The target was a DUF7253 domain-containing protein.

Target sequence: MKFVGKIGFFKDDVEVKPGLFKPGIVEKSYTGEVSRDNRHWNASSESTNSAYRVNNEISILADLYARQNWNSIRYVLWNGAYWSVSSVSLGYPRVTIVLGGVYNGERA

Starting minibinder sequence: SEEEERAREMKRYAKAMMKEIAELFERLERKKEEGDDDEDDEEFDIEFETLERAFKEVSEQVEKSHKLVELKQLAETLIEIRRFARDLLD

Predicted starting complex, target first:
Amino acid sequence: MKFVGKIGFFKDDVEVKPGLFKPGIVEKSYTGEVSRDNRHWNASSESTNSAYRVNNEISILADLYARQNWNSIRYVLWNGAYWSVSSVSLGYPRVTIVLGGVYNGERA
Amino acid sequence: SEEEERAREMKRYAKAMMKEIAELFERLERKKEEGDDDEDDEEFDIEFETLERAFKEVSEQVEKSHKLVELKQLAETLIEIRRFARDLLD
């Protein structure tokens, strides 16, 4: 299945104004592939829908930025939702990202 | 040396793919200009822009590289870009 989405990278030195740098998120678009859809909607013992998890693997066609910053990936924007990252594998020419639960942190 | 000759051959192969991909991108640009459907065009635009960004980077690296192992990796990326570009034309 084709992946089209955005990746949020955490950076210590995002330029928020000319000459002003702060920690933040750099968001970039990527295309690639999604593993067979085997999503399992697991309600946590906390009984809220915000605890849903997916276990899809995303294999993006990486640019240099993704290959240099793969360990800084905080979220994937996919299917209209922000997903946390369970693991990342650096390969060539692909970077593989395993999705986790819903991401509730800082956004671009 | 034999490795240097193989690197030159791989570079010629990569450059041939770069020309083919550039032709595919011209066709994608024409498809973009012919489309007036804004909502379907957003995903197309994102994919095309992503491929253009990757292609620019890979092309620059092919021009600079003289090492066989690097050129083989760059050619693999070009094959991927070509595949995604062909799919997008479909």

All structures and effects on binding described here were predicted by computation, and none was measured in a laboratory.

The first trial applied E47D/T77R to the starting design. Binder E47, on helix 2, lay against target K2 and V4 and formed a salt bridge with K2, while binder T77, on helix 3, hydrogen-bonded to target Y92 and touched P93. The variant ranked far worse and could not be placed reliably on the target. The shorter aspartate may have strained the salt bridge, or arginine may have fitted badly near the target's rings.

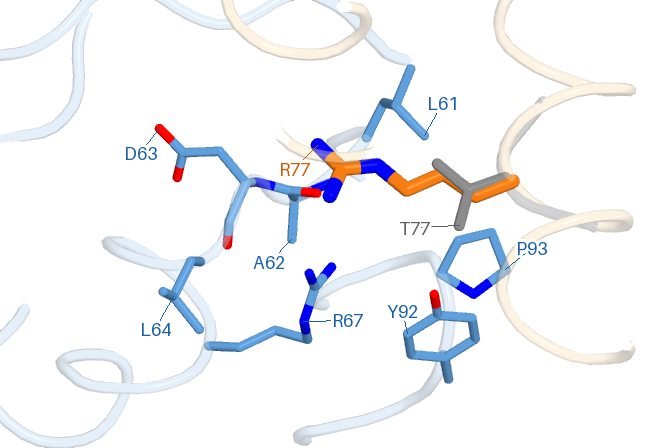
T77R is overlaid on the earlier pose near target L61, D63, R67, Y92 and P93, with the old side chain gray, the new one orange and target residues blue. Throughout, dashed lines are the polar contacts of just the one model drawn; the text goes by what most predictions agree on, which may be fewer bonds.

Trial 2 made L51Q/E57D/Q61I/E76L in the same parent, the best design so far. Binder E57 hydrogen-bonded to the backbone of target L64, close to the like-charged D63. The others made only glancing contacts: L51 with target T31 and L61, Q61 with target R67, and E76 with target Y92 and P93. The modelled interaction became much weaker, leaving no dependable pose. The cause could not be traced to any one change.

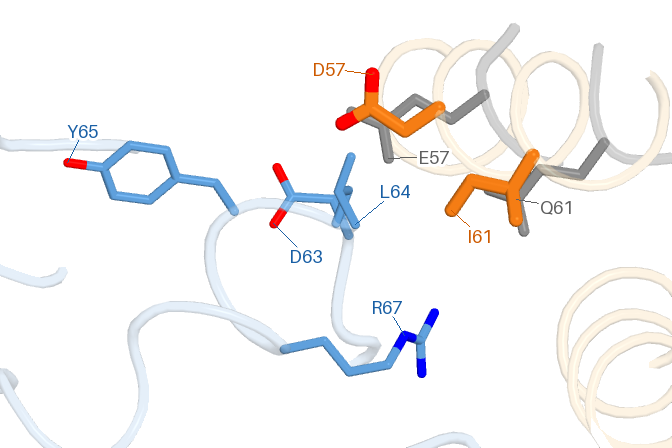
E57D and Q61I are shown beside target D63, L64, Y65 and R67.

Trial 3 combined E47T/R53N. Binder E47 paired with target K2, while binder R53 formed a salt bridge with target D63 and a hydrogen bond to the S29 backbone, despite the nearby positive charge of target K28. The variant was a poorer predicted binder. T47 hydrogen-bonded to target K2 and touched T31, but N53 made no lasting contact. Giving up the salt bridges probably cost more than threonine recovered.

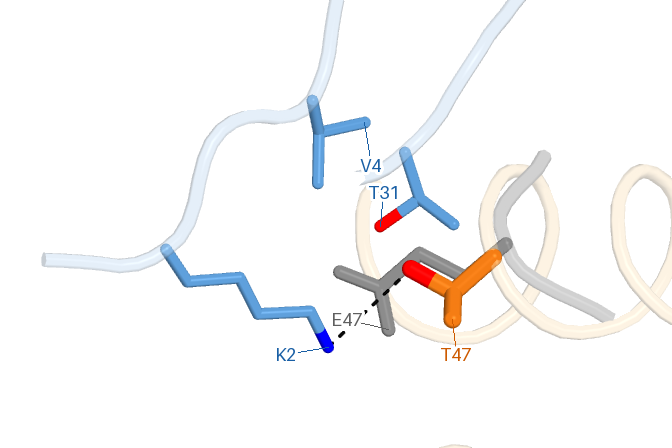
E47T is shown with target K2, V4 and T31.

Trial 4 tested T50I alone, at a helix 2 position where threonine rested against target Y30. The design ranked far better and became the parent. I50 spread across target S29, Y30 and T31, although binder E43 lost its contact with target V4. Isoleucine keeps threonine's branching near the backbone but is larger and wholly nonpolar, so it probably covered this target strand more fully without burying a hydroxyl group.

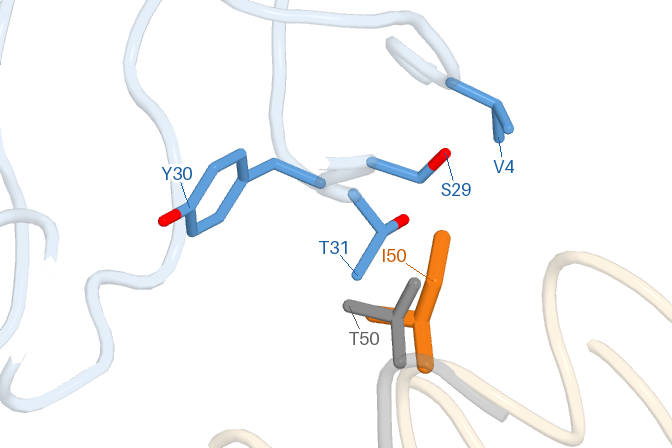
T50I is shown among target V4, S29, Y30 and T31.

In trial 5, I50L/L74P altered that same isoleucine on target S29, Y30 and T31, along with binder L74, which only grazed target Y92. The result was a far poorer predicted binder, with no trustworthy placement. Proline lacks the backbone hydrogen that a helix needs and may have distorted helix 3. Leucine's different branching could also have mattered, but it was not tested alone.

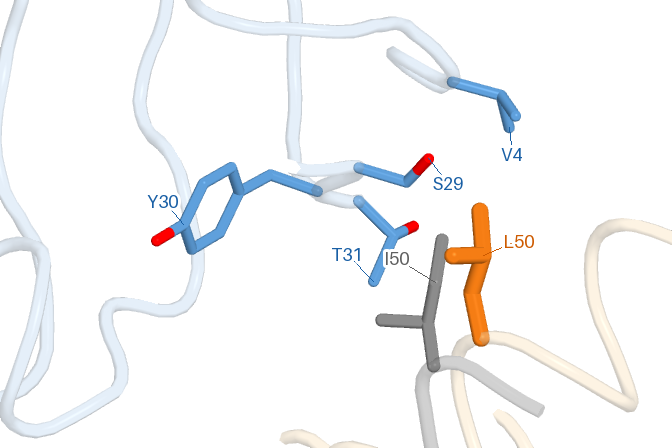
I50L appears beside target V4, S29, Y30 and T31.

Trial 6 introduced S59K on helix 2, where serine had no regular contact with the target. The variant ranked about level with the parent and was not kept. Lysine did not engage the target either, which likely explained the indifference to its size and charge.

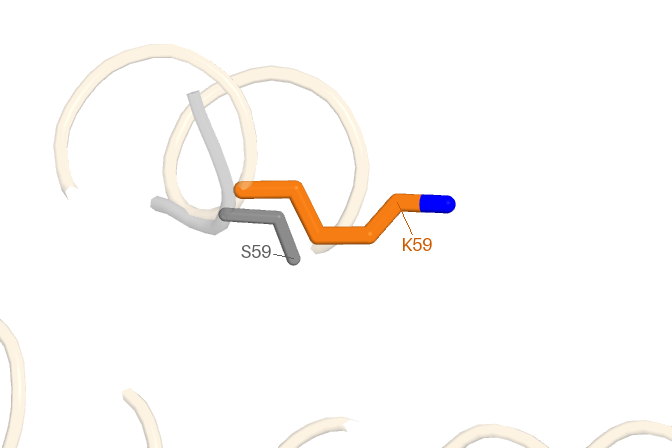
S59K is shown with no target residue near enough to draw.

Trial 7 brought together G35A/E52K/R53N/T77M. Binder T77 hydrogen-bonded to target Y92, whereas G35 in a loop and E52 and R53 on helix 2 had no persistent target contacts in this parent. The modelled interaction grew stronger, and all four changes were carried forward. M77 nestled against target L61, Y92 and P93, while the other new residues stayed unengaged. Flexible, nonpolar methionine plausibly suited that hydrophobic patch, although its contribution was not isolated.

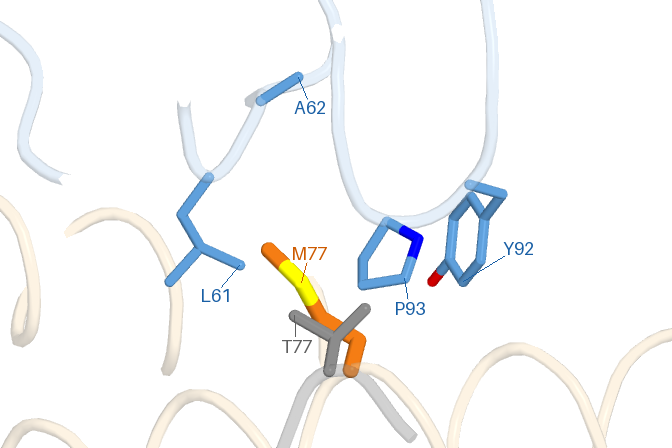
T77M is shown with target L61, A62, Y92 and P93.

Trial 8 made the single change E80N on helix 3. The glutamate had lain against target L61 and P93 and formed a salt bridge with R94. This variant ranked far worse. N80 retained only the L61 contact, and the pose shifted: binder E47 and F84 gained contacts with target V4 and K2, respectively, while binder E57 and M77 lost their packing against target L64 and Y92. The long, charged glutamate probably helped hold the whole binder in position.

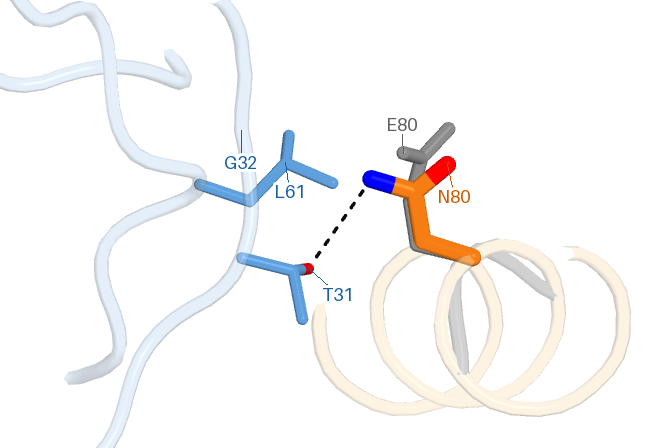
E80N is shown near target T31, G32 and L61, with the old binder overlaid on the new pose.

For trial 9, the changes were E43D/L88E. In the current parent, binder E43 again touched target V4, and binder L88 had no settled partner on the target. The modelled interaction weakened. D43 only brushed V4, while E88 gained a salt bridge with target K2. That new charge pair apparently could not offset the shorter reach at position 43 or the loss of leucine from helix 3.

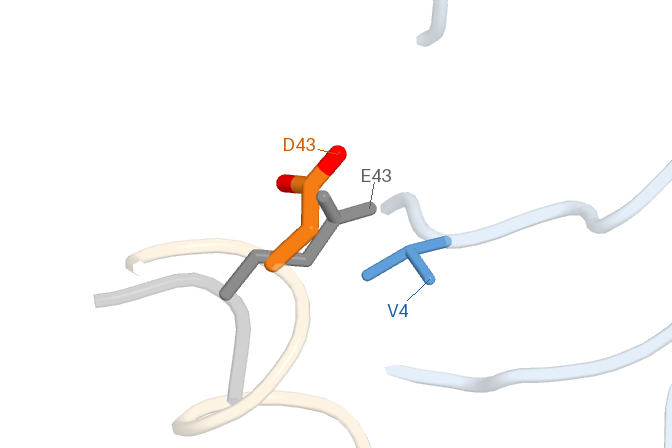
E43D is shown next to target V4.

Trial 10 tried E47W/L74M. Binder E47 lay against target K2 and paired with its charge, and binder L74 skimmed target Y92. The variant proved a much poorer predicted binder, and no reliable complex emerged. Tryptophan removed the charge and may have been too bulky for the site, though an effect of M74 could not be excluded.

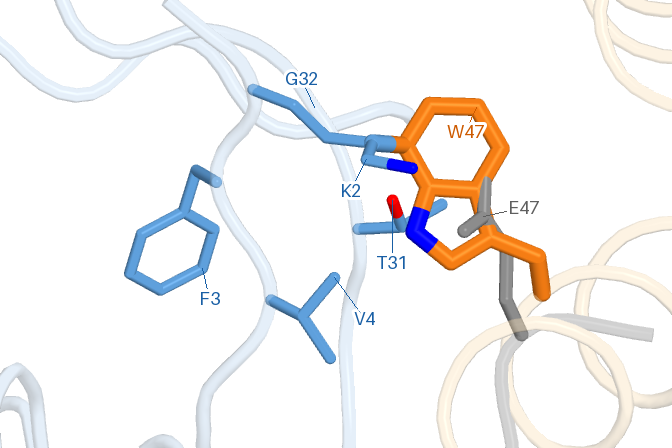
E47W is shown with target K2, F3, V4, T31 and G32.

Trial 11 changed two helix 3 glutamates through E76I/E80D. Binder E76 had only light contact with target Y92 and P93, whereas E80 engaged target L61, P93 and R94. The design ranked far worse than the parent. I76 now leaned on P93, and D80 kept both the L61 contact and the R94 salt bridge but no longer reached P93. Binder F84 also lost contact with target T31. A salt bridge alone was evidently insufficient; aspartate's shorter reach may have disturbed the fit, or I76 may have done so.

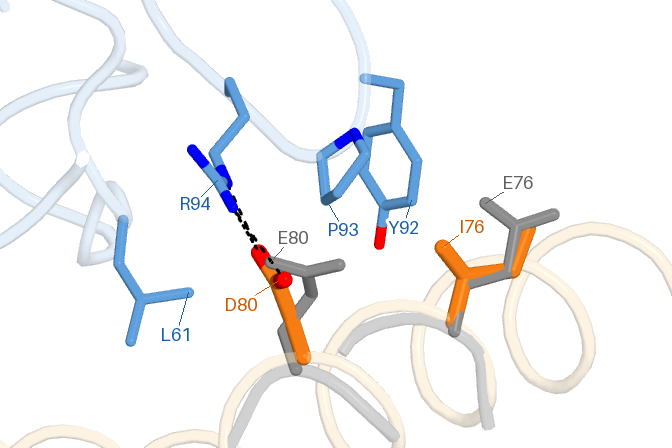
E80D and E76I appear beside target L61, Y92, P93 and R94.

Trial 12 comprised E3D/E43D/R83S/F84D. Binder E3 had no stable target contact, and E43 touched target V4. Binder R83 formed a salt bridge with target E33 near the like-charged R94, and F84 covered target T31, G32 and R94. The modelled interaction became far weaker, with no credible pose. Exchanging an interface aromatic ring for a small acid, which is costly to remove from water, was a plausible but unproven cause.

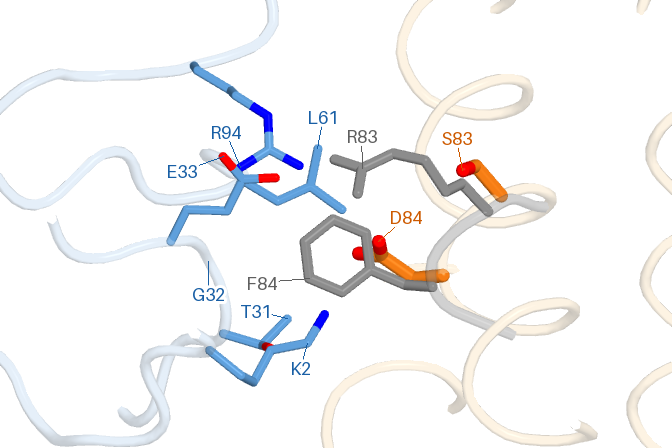
F84D and R83S are shown with target K2, T31, G32, E33, L61 and R94.

Trial 13 placed Y13E/E26A on helix 1, where neither original residue consistently met the target. Predicted binding was essentially unchanged, and the parent stayed. The replacements also remained clear of the target, suggesting that these positions mattered little to the interface.

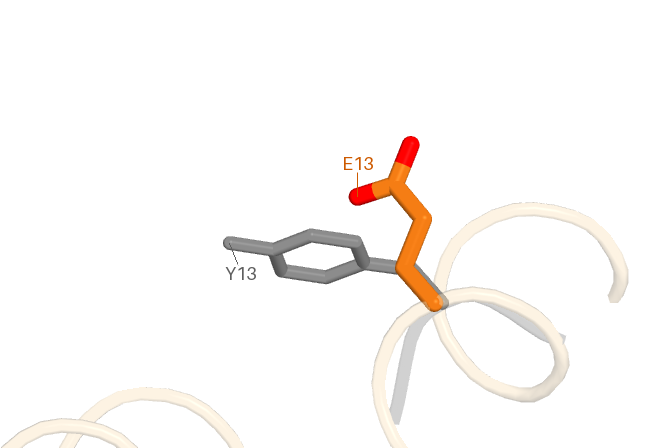
Y13E is shown with no target residue within drawing range.

Trial 14 tested E47I alone, replacing the binder glutamate that formed a salt bridge with target K2. The variant ranked about the same and was not adopted. I47 lay against target K2, V4 and T31, and binder E43 took up a salt bridge with K2. Broader nonpolar contact and the substitute charge pair probably balanced what was lost.

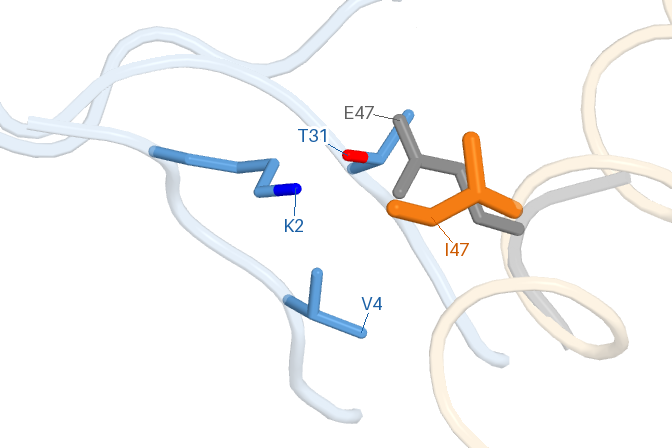
E47I is shown beside target K2, V4 and T31.

Trial 15 made E47A/H66D/M77F/F84M. Binder E47 paired with target K2, and H66, in a loop, had no regular target partner. Binder M77 touched target L61, Y92 and P93, while F84 touched target T31, G32 and R94. A far poorer predicted binder resulted. F77 kept methionine's partners, A47 met target T31, M84 met target T31 and L61, and D66 remained unengaged. Binder I46 gained contact with target V4, but binder E57 lost its hold on target D63 and L64, including the backbone hydrogen bond, and binder D87 approached the like-charged target E33. Together, the changes probably altered how the helices sat.

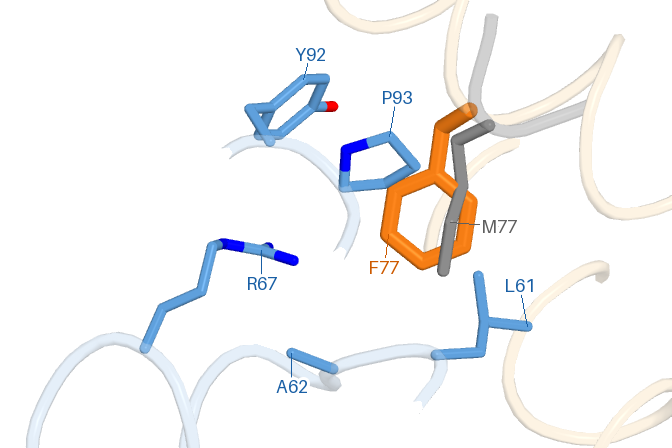
M77F is shown among target L61, A62, R67, Y92 and P93.

Trial 16 isolated R83S. The binder arginine had paired with target E33 while lying close to target R94. The modelled interaction stayed about as strong, and the parent was retained. S83 made no lasting contact, so losing an attraction may have been offset by relieving a repulsion. This also made R83S an unlikely sole cause of the result in trial 12.

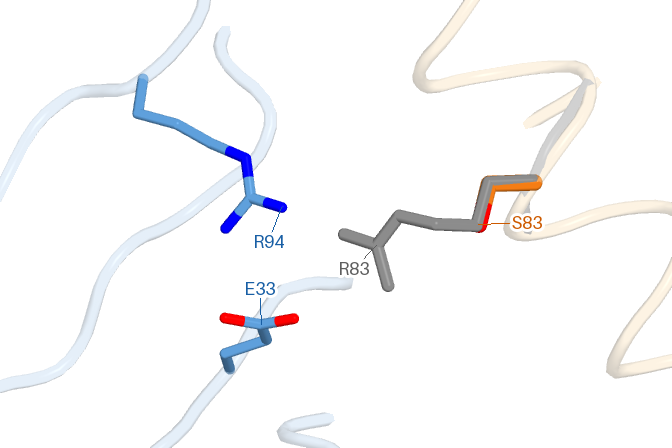
R83S appears with target E33 and R94.

Trial 17 combined E47I/A54L on helix 2. Binder E47 held its salt bridge with target K2, and A54 had no sustained target contact. The design was a better predicted binder and became the parent. I47 again touched target K2, V4 and T31, while L54 reached target L61 and D63. Contacts of binder E80 with target P93 and binder F84 with target R94 were lost. Since E47I alone had been neutral, the gain likely came from leucine filling space that alanine left open, perhaps in cooperation with I47.

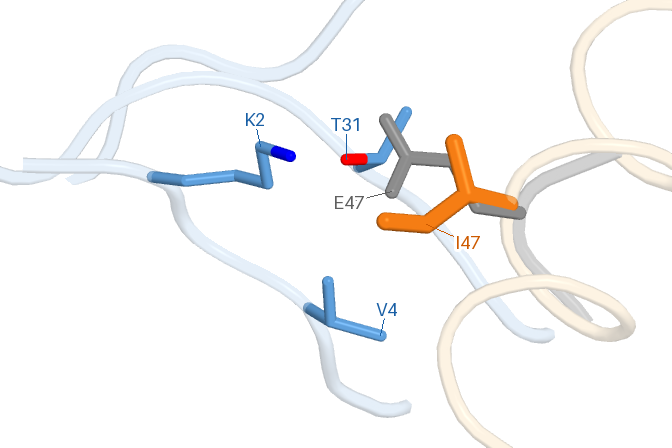
E47I is shown with target K2, V4 and T31.

Trial 18 introduced I47L/L54V/E57D/Q73D. Binder I47 and L54 had the contacts just described, and Q73 rested on target Y92. Binder E57 touched target D63 and L64, hydrogen-bonded to the L64 backbone and formed a salt bridge with R67. The variant ranked far worse. L47 lost target K2, and V54 lost target D63. D57 kept the hydrogen bond and stayed near the negative D63, but lost its packing and salt bridge. D73 still touched Y92, while binder M77 lost target L61 and F84 regained target R94. These modest changes in shape, reach and charge probably added up to a looser fit.

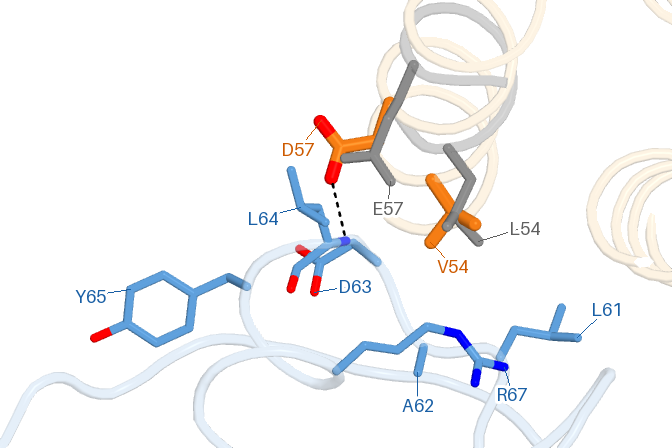
E57D and L54V are shown near target L61, A62, D63, L64, Y65 and R67.

Trial 19 put aromatic residues on helix 3 with Q73F/M77W. Binder Q73 had touched target Y92, and M77 had touched target L61, Y92 and P93. The modelled interaction got weaker. F73 stayed against Y92, while W77 contacted target A62, D63, R67, Y92 and P93 and hydrogen-bonded to the A62 backbone. Binder E80 and F84 regained target P93 and R94, respectively. However, position 77 no longer met target L61, and binder E57 lost its packing against D63. With so much contact gained, these losses did not clearly explain the outcome.

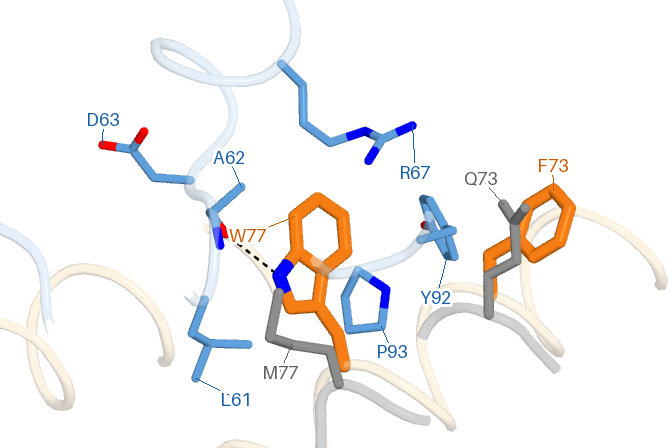
M77W and Q73F are shown with target L61, A62, D63, R67, Y92 and P93.

The best design overall came from trial 17 and carried G35A/E47I/T50I/E52K/R53N/A54L/T77M. It ranked far better than the starting design, and its interface was predicted with confidence.

Final sequence: SEEEERAREMKRYAKAMMKEIAELFERLERKKEEADDDEDDEEFDIIFEILKNLFKEVSEQVEKSHKLVELKQLAEMLIEIRRFARDLLD

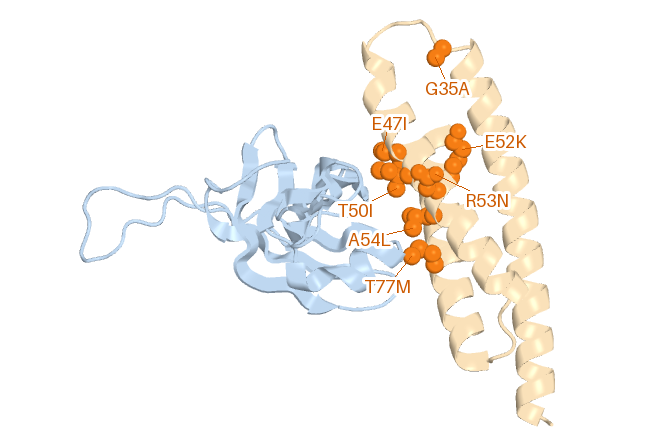
The final complex is shown with the target in pale blue, the binder in pale orange and the side chains that differ from the start as orange spheres.

Against this target, the predictions favored medium-sized nonpolar side chains on binder helices 2 and 3. The clearest case was isoleucine at position 50, lying across target S29, Y30 and T31. Binder L54 and M77, each introduced alongside other changes, met target L61, with methionine extending to Y92 and P93. Binder position 47 accepted either glutamate or isoleucine beside target K2. The best design also kept F84 over target T31, G32 and L61, with E43 on target V4 and Q73 on target Y92.

Around this packing, the predictions favored long acidic side chains: binder E80 for target R94 and, less certainly, binder E57 for target R67 and the L64 backbone. Binder R83 was dispensable, and changes at positions 13, 26 and 59 made little difference. The clearest change to avoid was E80N. Others were disfavored in combinations, so their individual costs remained uncertain: aspartate in place of the interface glutamates, bulky aromatics at 47 or 77, arginine at 77, replacement of F84, and proline within helix 3.